# A nanobody against a Zooshikella carbon storage regulator

Target sequence: MLELIVGVNKSVVIGHDVVITYIGCKLINSRKSFTFHASKNGNFYDLFSVRYGERQALFGVTMFVVRKTKSDIVCWQNATGQISIGFDAPKNIEINREEIYTKKYGKKVA

Starting nanobody: QVQLQESGGGLVQAGGSLRLSCAASGSISSFEYVGWYRQAPGKQREFVAISEKTKLSYAGSVKGRFTISRDNAKNTVYLQMNSLEPEDTAVYYCNVYRDGELYWGQGTQVTVSA

Co-folded model of the target and the binder:
């Protein structure tokens, strides 16, 4: 399991062509809900939300938001509004924060 | 809190057209994302069209046939559906995103007969 810390409007790259962007969260019916934008090959794929404990399968990986606080009052996990995203992925699927992907490959994701 | 109400669905012959409407209880210009999805019986809900900021995107199966648009004065989102095929038969849902929350309509049935 891999954990990545991301802020609002920051992205994670799955493989070389899938971009998942964290776009915001809200407390809905006393449960935190986190919304993500997904694209593949530069094309929109989905807009979806997950709550703590929910697992989202996409593109051969499973993603979820890792609960780091005991409080359900705030929509982020630290003072900078960042969340921790967990990934369960096969070893052959690379997952990087977008800024790390750009440094590693010298180019933007497709 | 946003409420969405879809309308305009119905039965149409293949090759026909329908325009779906989605009326919103808030200012449509305030929504970061406005989209249409559909769900056929026994299948998962799938993306159809989205208006994201300044970009419109469509599922490959509907490109060139469907058009998403907004009327900010009426707080309404439209899906113009042309050259309909039986494979377009589904319940169509609109959604909007604002302030960390996705809002969904109740759906409108579209049935395309051969």
């Amino acid at each position: 399991m891999l954990e990545l810390i991301v802020g609002v409007n920051k992205s994670v790259v799955i493989g070389h062509d899938v971009v998942i962007t964290y776009i915001g969260c809200k407390l809905i019916n006393s449960r935190k809900s986190f919304t993500f934008h997904a694209s593949k090959n530069g094309n929109f794929y989905d807009l979806f939300s997950v709550r703590y404990g929910e697992r989202q399968a996409l593109f051969g990986v499973t993603m979820f938001v890792v609960r780091k606080t005991k409080s359900d009052i705030v929509c982020w996990q630290n003072a900078t509004g960042q969340i921790s995203i967990g990934f369960d992925a096969p070893k052959n699927i690379e997952i990087n924060r977008e800024e790390i992907y750009t440094k590693k490959y010298g180019k933007k994701v497709a | 809190q946003v409420q969405l109400q879809e309308s305009g669905g119905g039965l149409v012959q293949a090759g026909g057209s329908l325009r779906l409407s989605c009326a919103a209880s808030g200012s449509i210009s305030s929504f970061e994302y406005v989209g249409w999805y559909r769900q056929a019986p026994g299948k998962q809900r799938e993306f159809v069209a989205i208006s994201e900021k300044t970009k419109l995107s469509y599922a490959g199966s509907v490109k060139g046939r469907f058009t998403i648009s907004r009327d900010n004065a009426k707080n309404t989102v439209y899906l113009q559906m042309n050259s309909l095929e039986p494979e377009d038969t589904a319940v169509y849902y609109c959604n909007v995103y604002r302030d960390g929350e996705l809002y969904w309509g109740q759906g409108t049935q579209v049935t395309v007969s051969a």

The target is a carbon storage regulator from Zooshikella, possibly a single domain of it, and the site lies on its beta strands. The binder's CDR1 meets target I23, H37 and L47. Its CDR2 and nearby framework lie against target F44, while CDR3 reaches from target K26 and I28 across I23 and T35 to L47 and F48. Residues are numbered sequentially along each chain, without an antibody numbering scheme.

Every structure and binding outcome here is a computed prediction, and none comes from an experiment. Each variant carries one binder mutation and is compared with the reference, meaning the best design so far, which is initially the starting nanobody.

## CDR1 and CDR2

Q: Binder E32, in CDR1, has no steady contact with the target. The claim is that E32R would impair predicted recognition. True?

A: Not true: predicted recognition stays about the same. R32 hydrogen-bonds to target N9 and packs against I23, but binder E101 loses its packing on target K26. The gain and loss may offset each other, and the reference is unchanged.

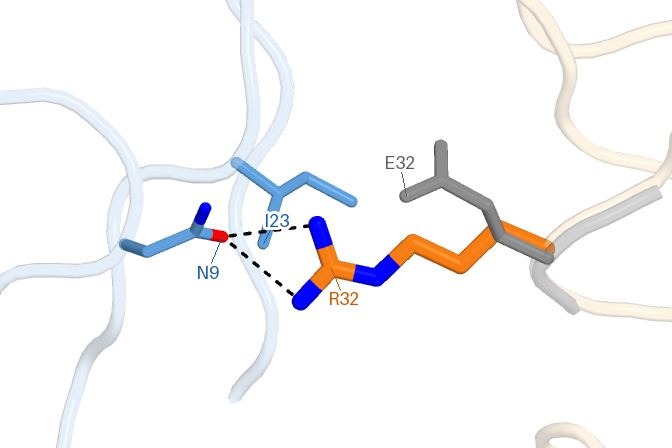
E32R beside target N9 and I23, with the old side chain gray, the new one orange and target residues blue. The close-ups each come from a single predicted structure, whose polar contacts are dashed; the description keeps to bonds found in a majority of the models.

Q: Binder S57, in CDR2, only grazes target F44. Is S57N tolerated without loss of predicted affinity?

A: No, predicted affinity falls sharply, and the variant cannot be placed on the target with confidence. So light a contact does not explain so large a loss. Serine stays.

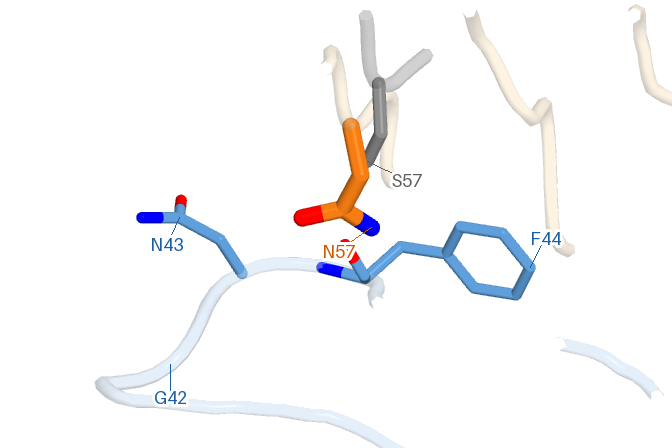
S57N with target G42, N43 and F44.

Q: Binder Y33, in CDR1, packs against target I23, H37 and L47. Would you expect Y33W to loosen the modelled hold on the target?

A: Yes, the modelled hold loosens greatly, and no reliable binding arrangement emerges. Tryptophan is still aromatic, but its larger double ring may not fit where tyrosine does. The mutation is dropped.

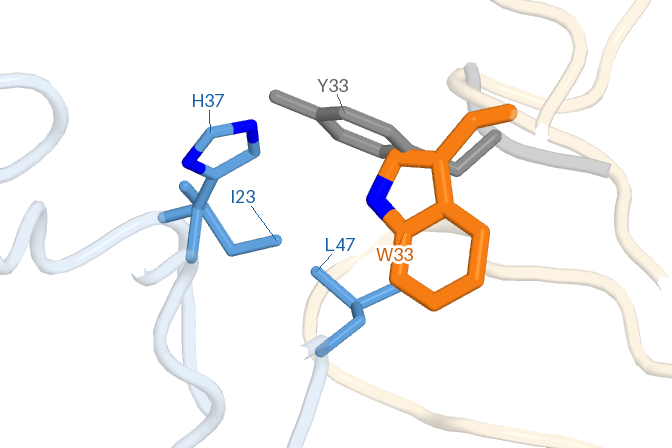
Y33W laid onto the earlier design's pose, with target I23, H37 and L47.

## CDR3 across the strands

Q: Binder Y97 hydrogen-bonds to the backbone of target I23 and packs against I23 and T35. Is the Y97E variant predicted to bind less well than the reference?

A: Yes, it is predicted to bind far less well, and its placement is uncertain. Tyrosine offers both a ring for packing and a hydroxyl for hydrogen bonding. Glutamate probably fails because it removes both and puts a charge against a largely nonpolar surface. Y97 is kept.

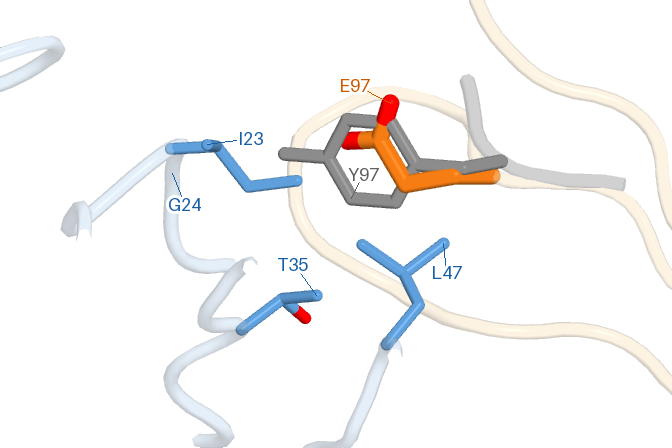
Y97E laid onto the earlier design's pose, with target I23, G24, T35 and L47.

Q: Binder G100 lies in faint contact with target G24, C25, K26, S33 and T35. Does G100W help or hurt predicted binding?

A: Neither: predicted binding is about level. W100 packs against target G24, C25 and N78, so there appears to be room for a large ring. The added contact brings no clear benefit, and glycine stays.

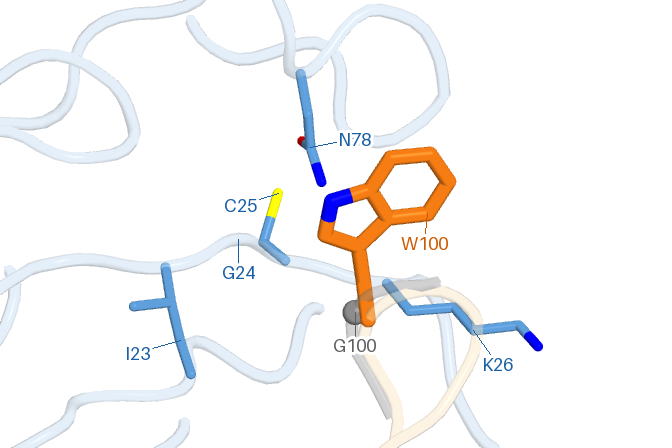
G100W with target I23, G24, C25, K26 and N78.

Q: Binder L102 packs against target T35, L47 and F48. The claim is that L102I would impair predicted recognition. True?

A: Not true: predicted recognition improves. I102 touches the same target residues, and binder Y97 now also packs against target L47. Isoleucine is as hydrophobic as leucine but branches closer to the backbone, which may let it and Y97 settle together more snugly. L102I is carried forward in the new reference.

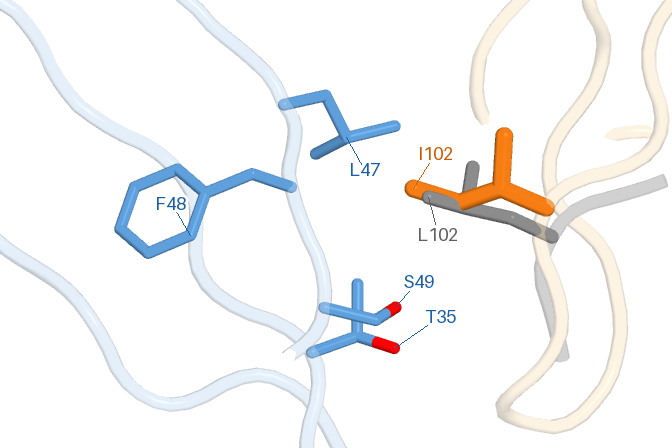
L102I with target T35, L47, F48 and S49.

Q: Binder E101 packs against target K26 and I28 and forms a salt bridge with K26. Is E101Q tolerated without loss of predicted affinity?

A: Yes, predicted affinity is essentially unchanged. Q101 keeps the packing and replaces the salt bridge with a hydrogen bond to K26. A polar side chain of this length seems to suffice, charged or not. With no clear gain, the reference keeps E101.

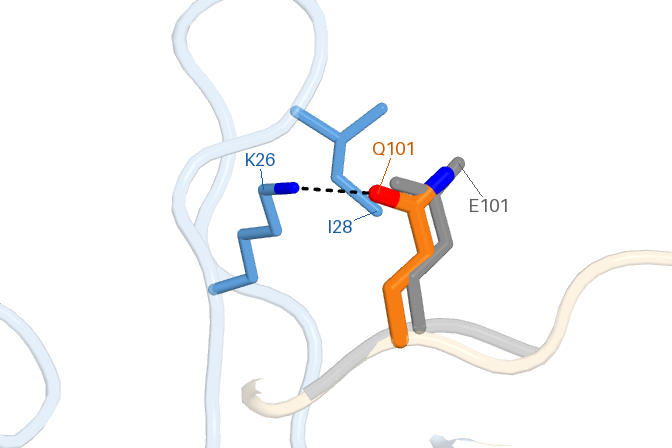
E101Q with target K26 and I28.

Q: Binder Y103 hydrogen-bonds to target K26 in the reference. Would you expect Y103A to loosen the modelled hold?

A: Yes, the modelled hold loosens. A103 makes no lasting contact with the target. The lost hydrogen bond is a plausible cause, though the ring may also support the CDR3 loop. Tyrosine stays.

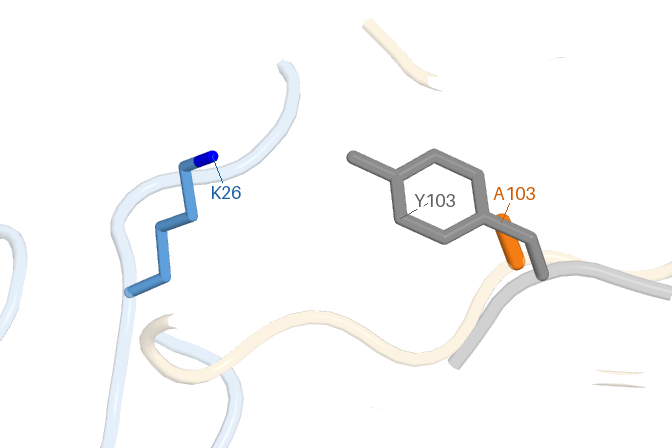
Y103A with target K26.

## CDR1 around target I23

Q: Binder Y33 still rests against target I23, H37 and L47. Is the Y33G variant predicted to bind less well than the reference?

A: Yes, predicted binding is far weaker. G33 has no stable target contact, binder Y97 loses its packing on target T35, and binder Y103 loses its bond to target K26. A new hydrogen bond from binder framework Y37 to the backbone of target L47 does not make up for this. Removing the ring seems to disturb the interface well beyond its own position, and the mutation is dropped.

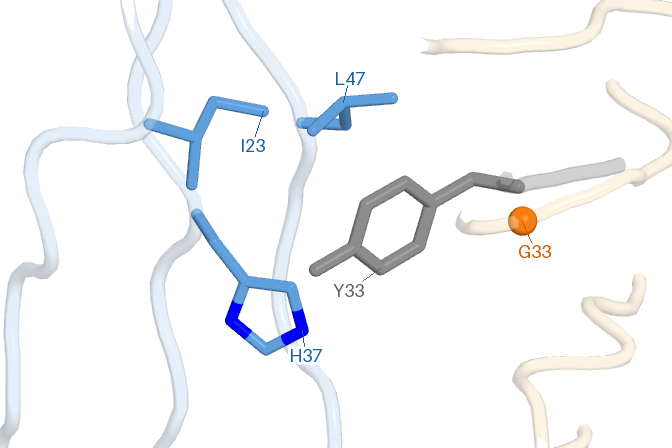
Y33G with target I23, H37 and L47.

Q: Y33T puts a small, branched, hydroxyl-bearing side chain in place of the binder ring that meets target I23, H37 and L47. Does it help or hurt predicted binding?

A: It hurts badly in the prediction, which finds no dependable position for the binder. Threonine is probably too short to span the surface that tyrosine covers, and having a hydroxyl is not enough. The reference is unchanged.

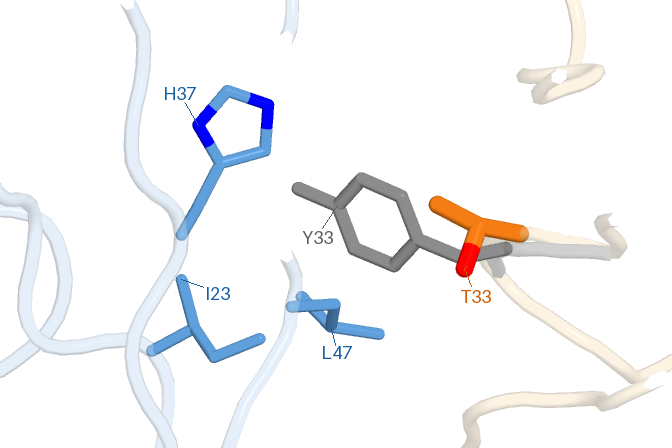
Y33T laid onto the earlier design's pose, with target I23, H37 and L47.

Q: Binder E32 still makes no steady target contact, and the reference now carries I102. The claim is that E32R would impair predicted recognition in this setting. True?

A: Not true: predicted recognition improves. R32 again hydrogen-bonds to target N9 and packs against I23, as suits a long aliphatic stem with a hydrogen-donating tip. This time binder E101 keeps its packing on target K26, and binder Y37 gains a hydrogen bond to the backbone of target L47.

The same mutation was neutral alongside L102, so its value appears to depend on how CDR3 sits. E32R joins L102I in the new reference.

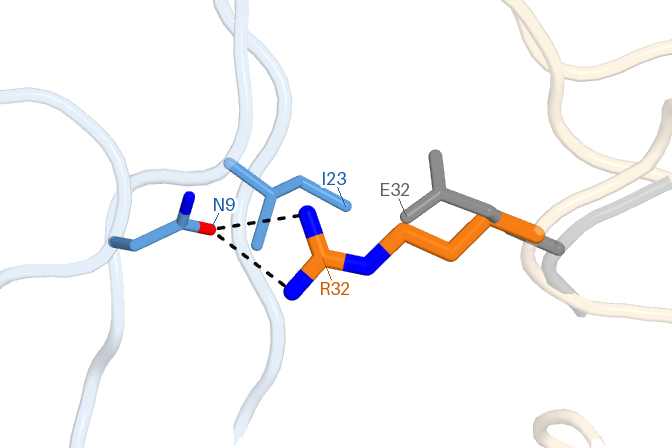
E32R with target N9 and I23.

## The surface around target F44 and L47

Q: Binder I50, in CDR2, packs against target F44. Is I50F tolerated without loss of predicted affinity?

A: No, much of the predicted affinity is lost. F50 touches target H37 and L47 as well as F44, and binder E52 regains a hydrogen bond to target H37 that it made in the starting design. However, binder Y97 loses its bond to the backbone of target I23, and the backbone of binder G100 loses a bond to target T35. The bulkier ring likely shifts the binder and pulls CDR3 out of line, so isoleucine stays.

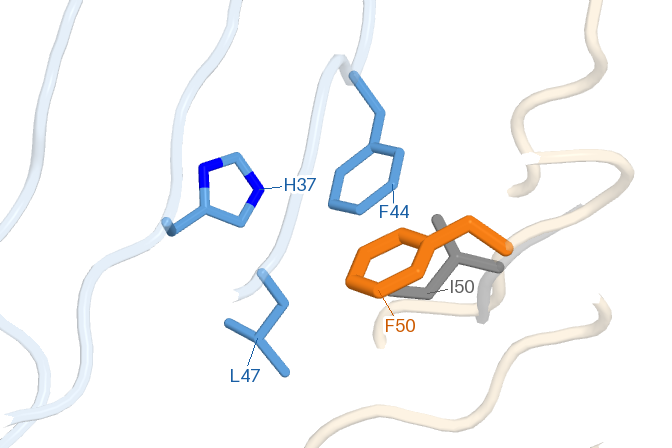
I50F with target H37, F44 and L47.

Q: Binder Y97 now packs against target I23, T35 and L47 while bonding to the I23 backbone. Would you expect Y97R to loosen the modelled hold?

A: Yes, the modelled hold is far looser, with no trustworthy arrangement of the complex. Arginine can donate hydrogen bonds, but it is flexible and charged. Since glutamate also fares badly here, the position probably needs a neutral ring more than either charge. Y97 is kept.

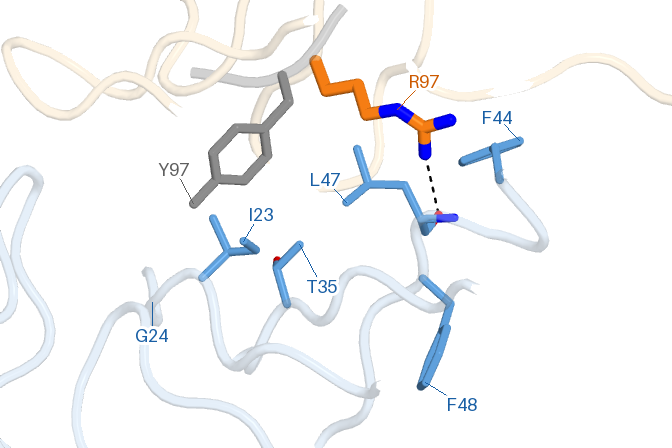
Y97R with target I23, G24, T35, F44, L47 and F48.

Q: Y33N replaces the binder's ring against target I23, H37 and L47 with a short amide. Is this variant predicted to bind less well than the reference?

A: Yes, it is predicted to bind much less well and cannot be positioned reliably. Asparagine offers little nonpolar surface to I23 and L47. Together with glycine, threonine and the larger tryptophan, it suggests a space closely matched to tyrosine, which stays.

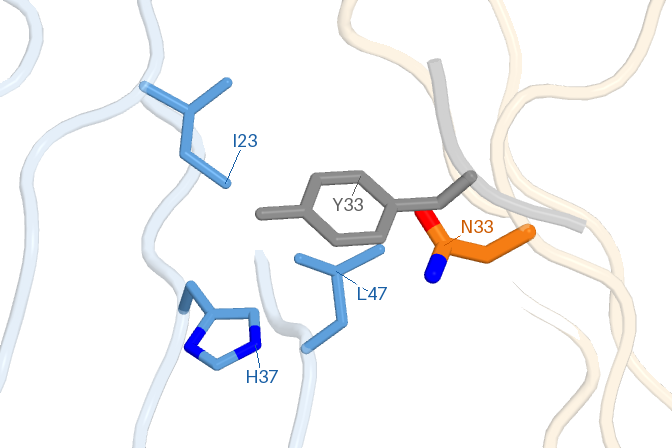
Y33N with target I23, H37 and L47.

Q: Binder I102 packs against target T35, L47 and F48. Does I102G help or hurt predicted binding?

A: It hurts predicted binding severely, leaving the binder's placement unresolved. Glycine removes the hydrophobic side chain that either leucine or isoleucine supplies, and it may also make CDR3 more flexible. The reference keeps I102.

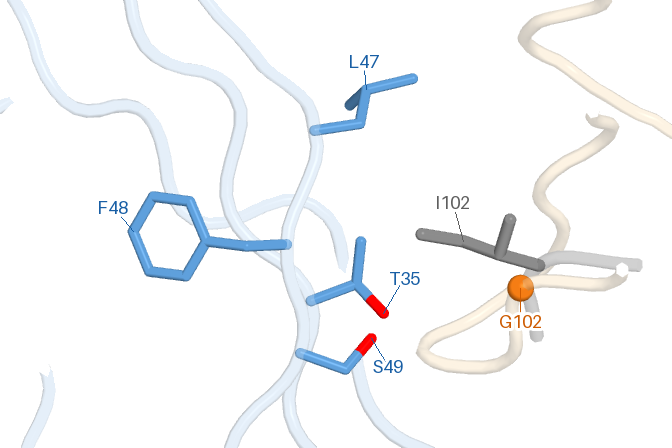
I102G with target T35, L47, F48 and S49.

## Along target I23 to C25

Q: Binder G100 now hydrogen-bonds through its backbone to target T35. The claim is that G100D would impair predicted recognition. True?

A: True, predicted recognition is impaired. D100 packs against target G24 and C25, and the bond to T35 is gone. Size alone is an unlikely cause, since tryptophan was tolerated in an earlier reference. The lost bond, or a carboxylate without a partner, may be responsible. Glycine stays.

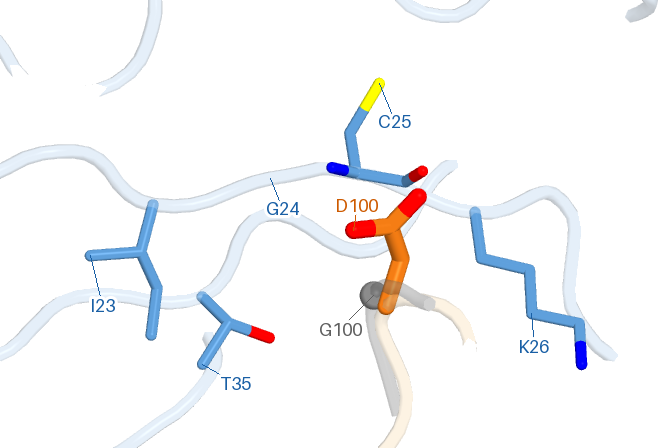
G100D with target I23, G24, C25, K26 and T35.

Q: Binder R32 hydrogen-bonds to target N9 and packs against I23. Is R32W tolerated without loss of predicted affinity?

A: No, predicted affinity drops steeply. W32 makes no steady target contact, and binder Y37 and Y97 lose their bonds to the backbones of target L47 and I23, although binder E52 gains one to target H37. Glutamate also made no contact here, so the size of the loss suggests that the bulky ring additionally shifts the binder. Arginine stays.

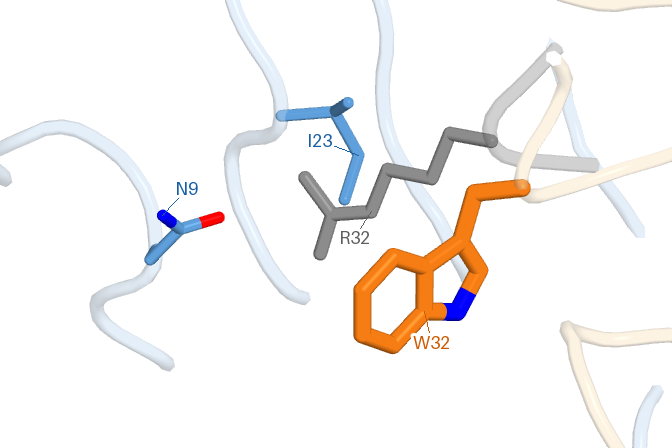
R32W with target N9 and I23.

## The whole interface

The best design carries E32R and L102I. It is predicted to bind far better than the starting nanobody, with moderate confidence in the modelled interface.

Final nanobody: QVQLQESGGGLVQAGGSLRLSCAASGSISSFRYVGWYRQAPGKQREFVAISEKTKLSYAGSVKGRFTISRDNAKNTVYLQMNSLEPEDTAVYYCNVYRDGEIYWGQGTQVTVSA

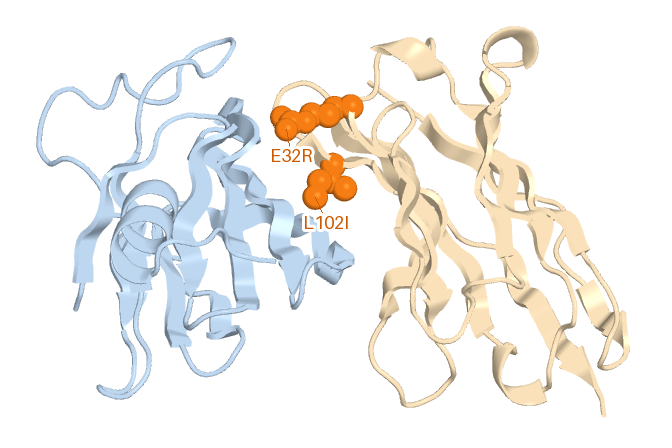
The whole final complex, with the target pale blue, the binder pale orange and the side chains that differ from the start as orange spheres.

The predictions favor a closely fitted, largely nonpolar core. Binder Y33 covers target I23, H37 and L47, while binder Y97 packs on target I23, T35 and L47 and bonds to the I23 backbone. Binder position 102 needs a hydrophobic side chain against target T35, L47 and F48, preferably isoleucine. Target F44 is met by binder I50 and framework F47, the latter untested by mutation.

Around that core, the predictions favor polar partners. Binder R32 reaches target N9 and helps once I102 is present. Binder Y37 bonds to target D46 and the L47 backbone, and glycine at binder position 100 bonds through its backbone to target T35. Near target K26, either glutamate or glutamine serves at binder position 101, and tyrosine is preferred to alanine at 103.

The binder changes to avoid, on these predictions, are shrinking or enlarging Y33, placing a charge at 97, removing the side chain at 102, adding a bulky ring at 32 or 50, and putting aspartate at 100 or asparagine at 57. Extra contact at one position is worth little if it costs the packing and backbone hydrogen bonds elsewhere.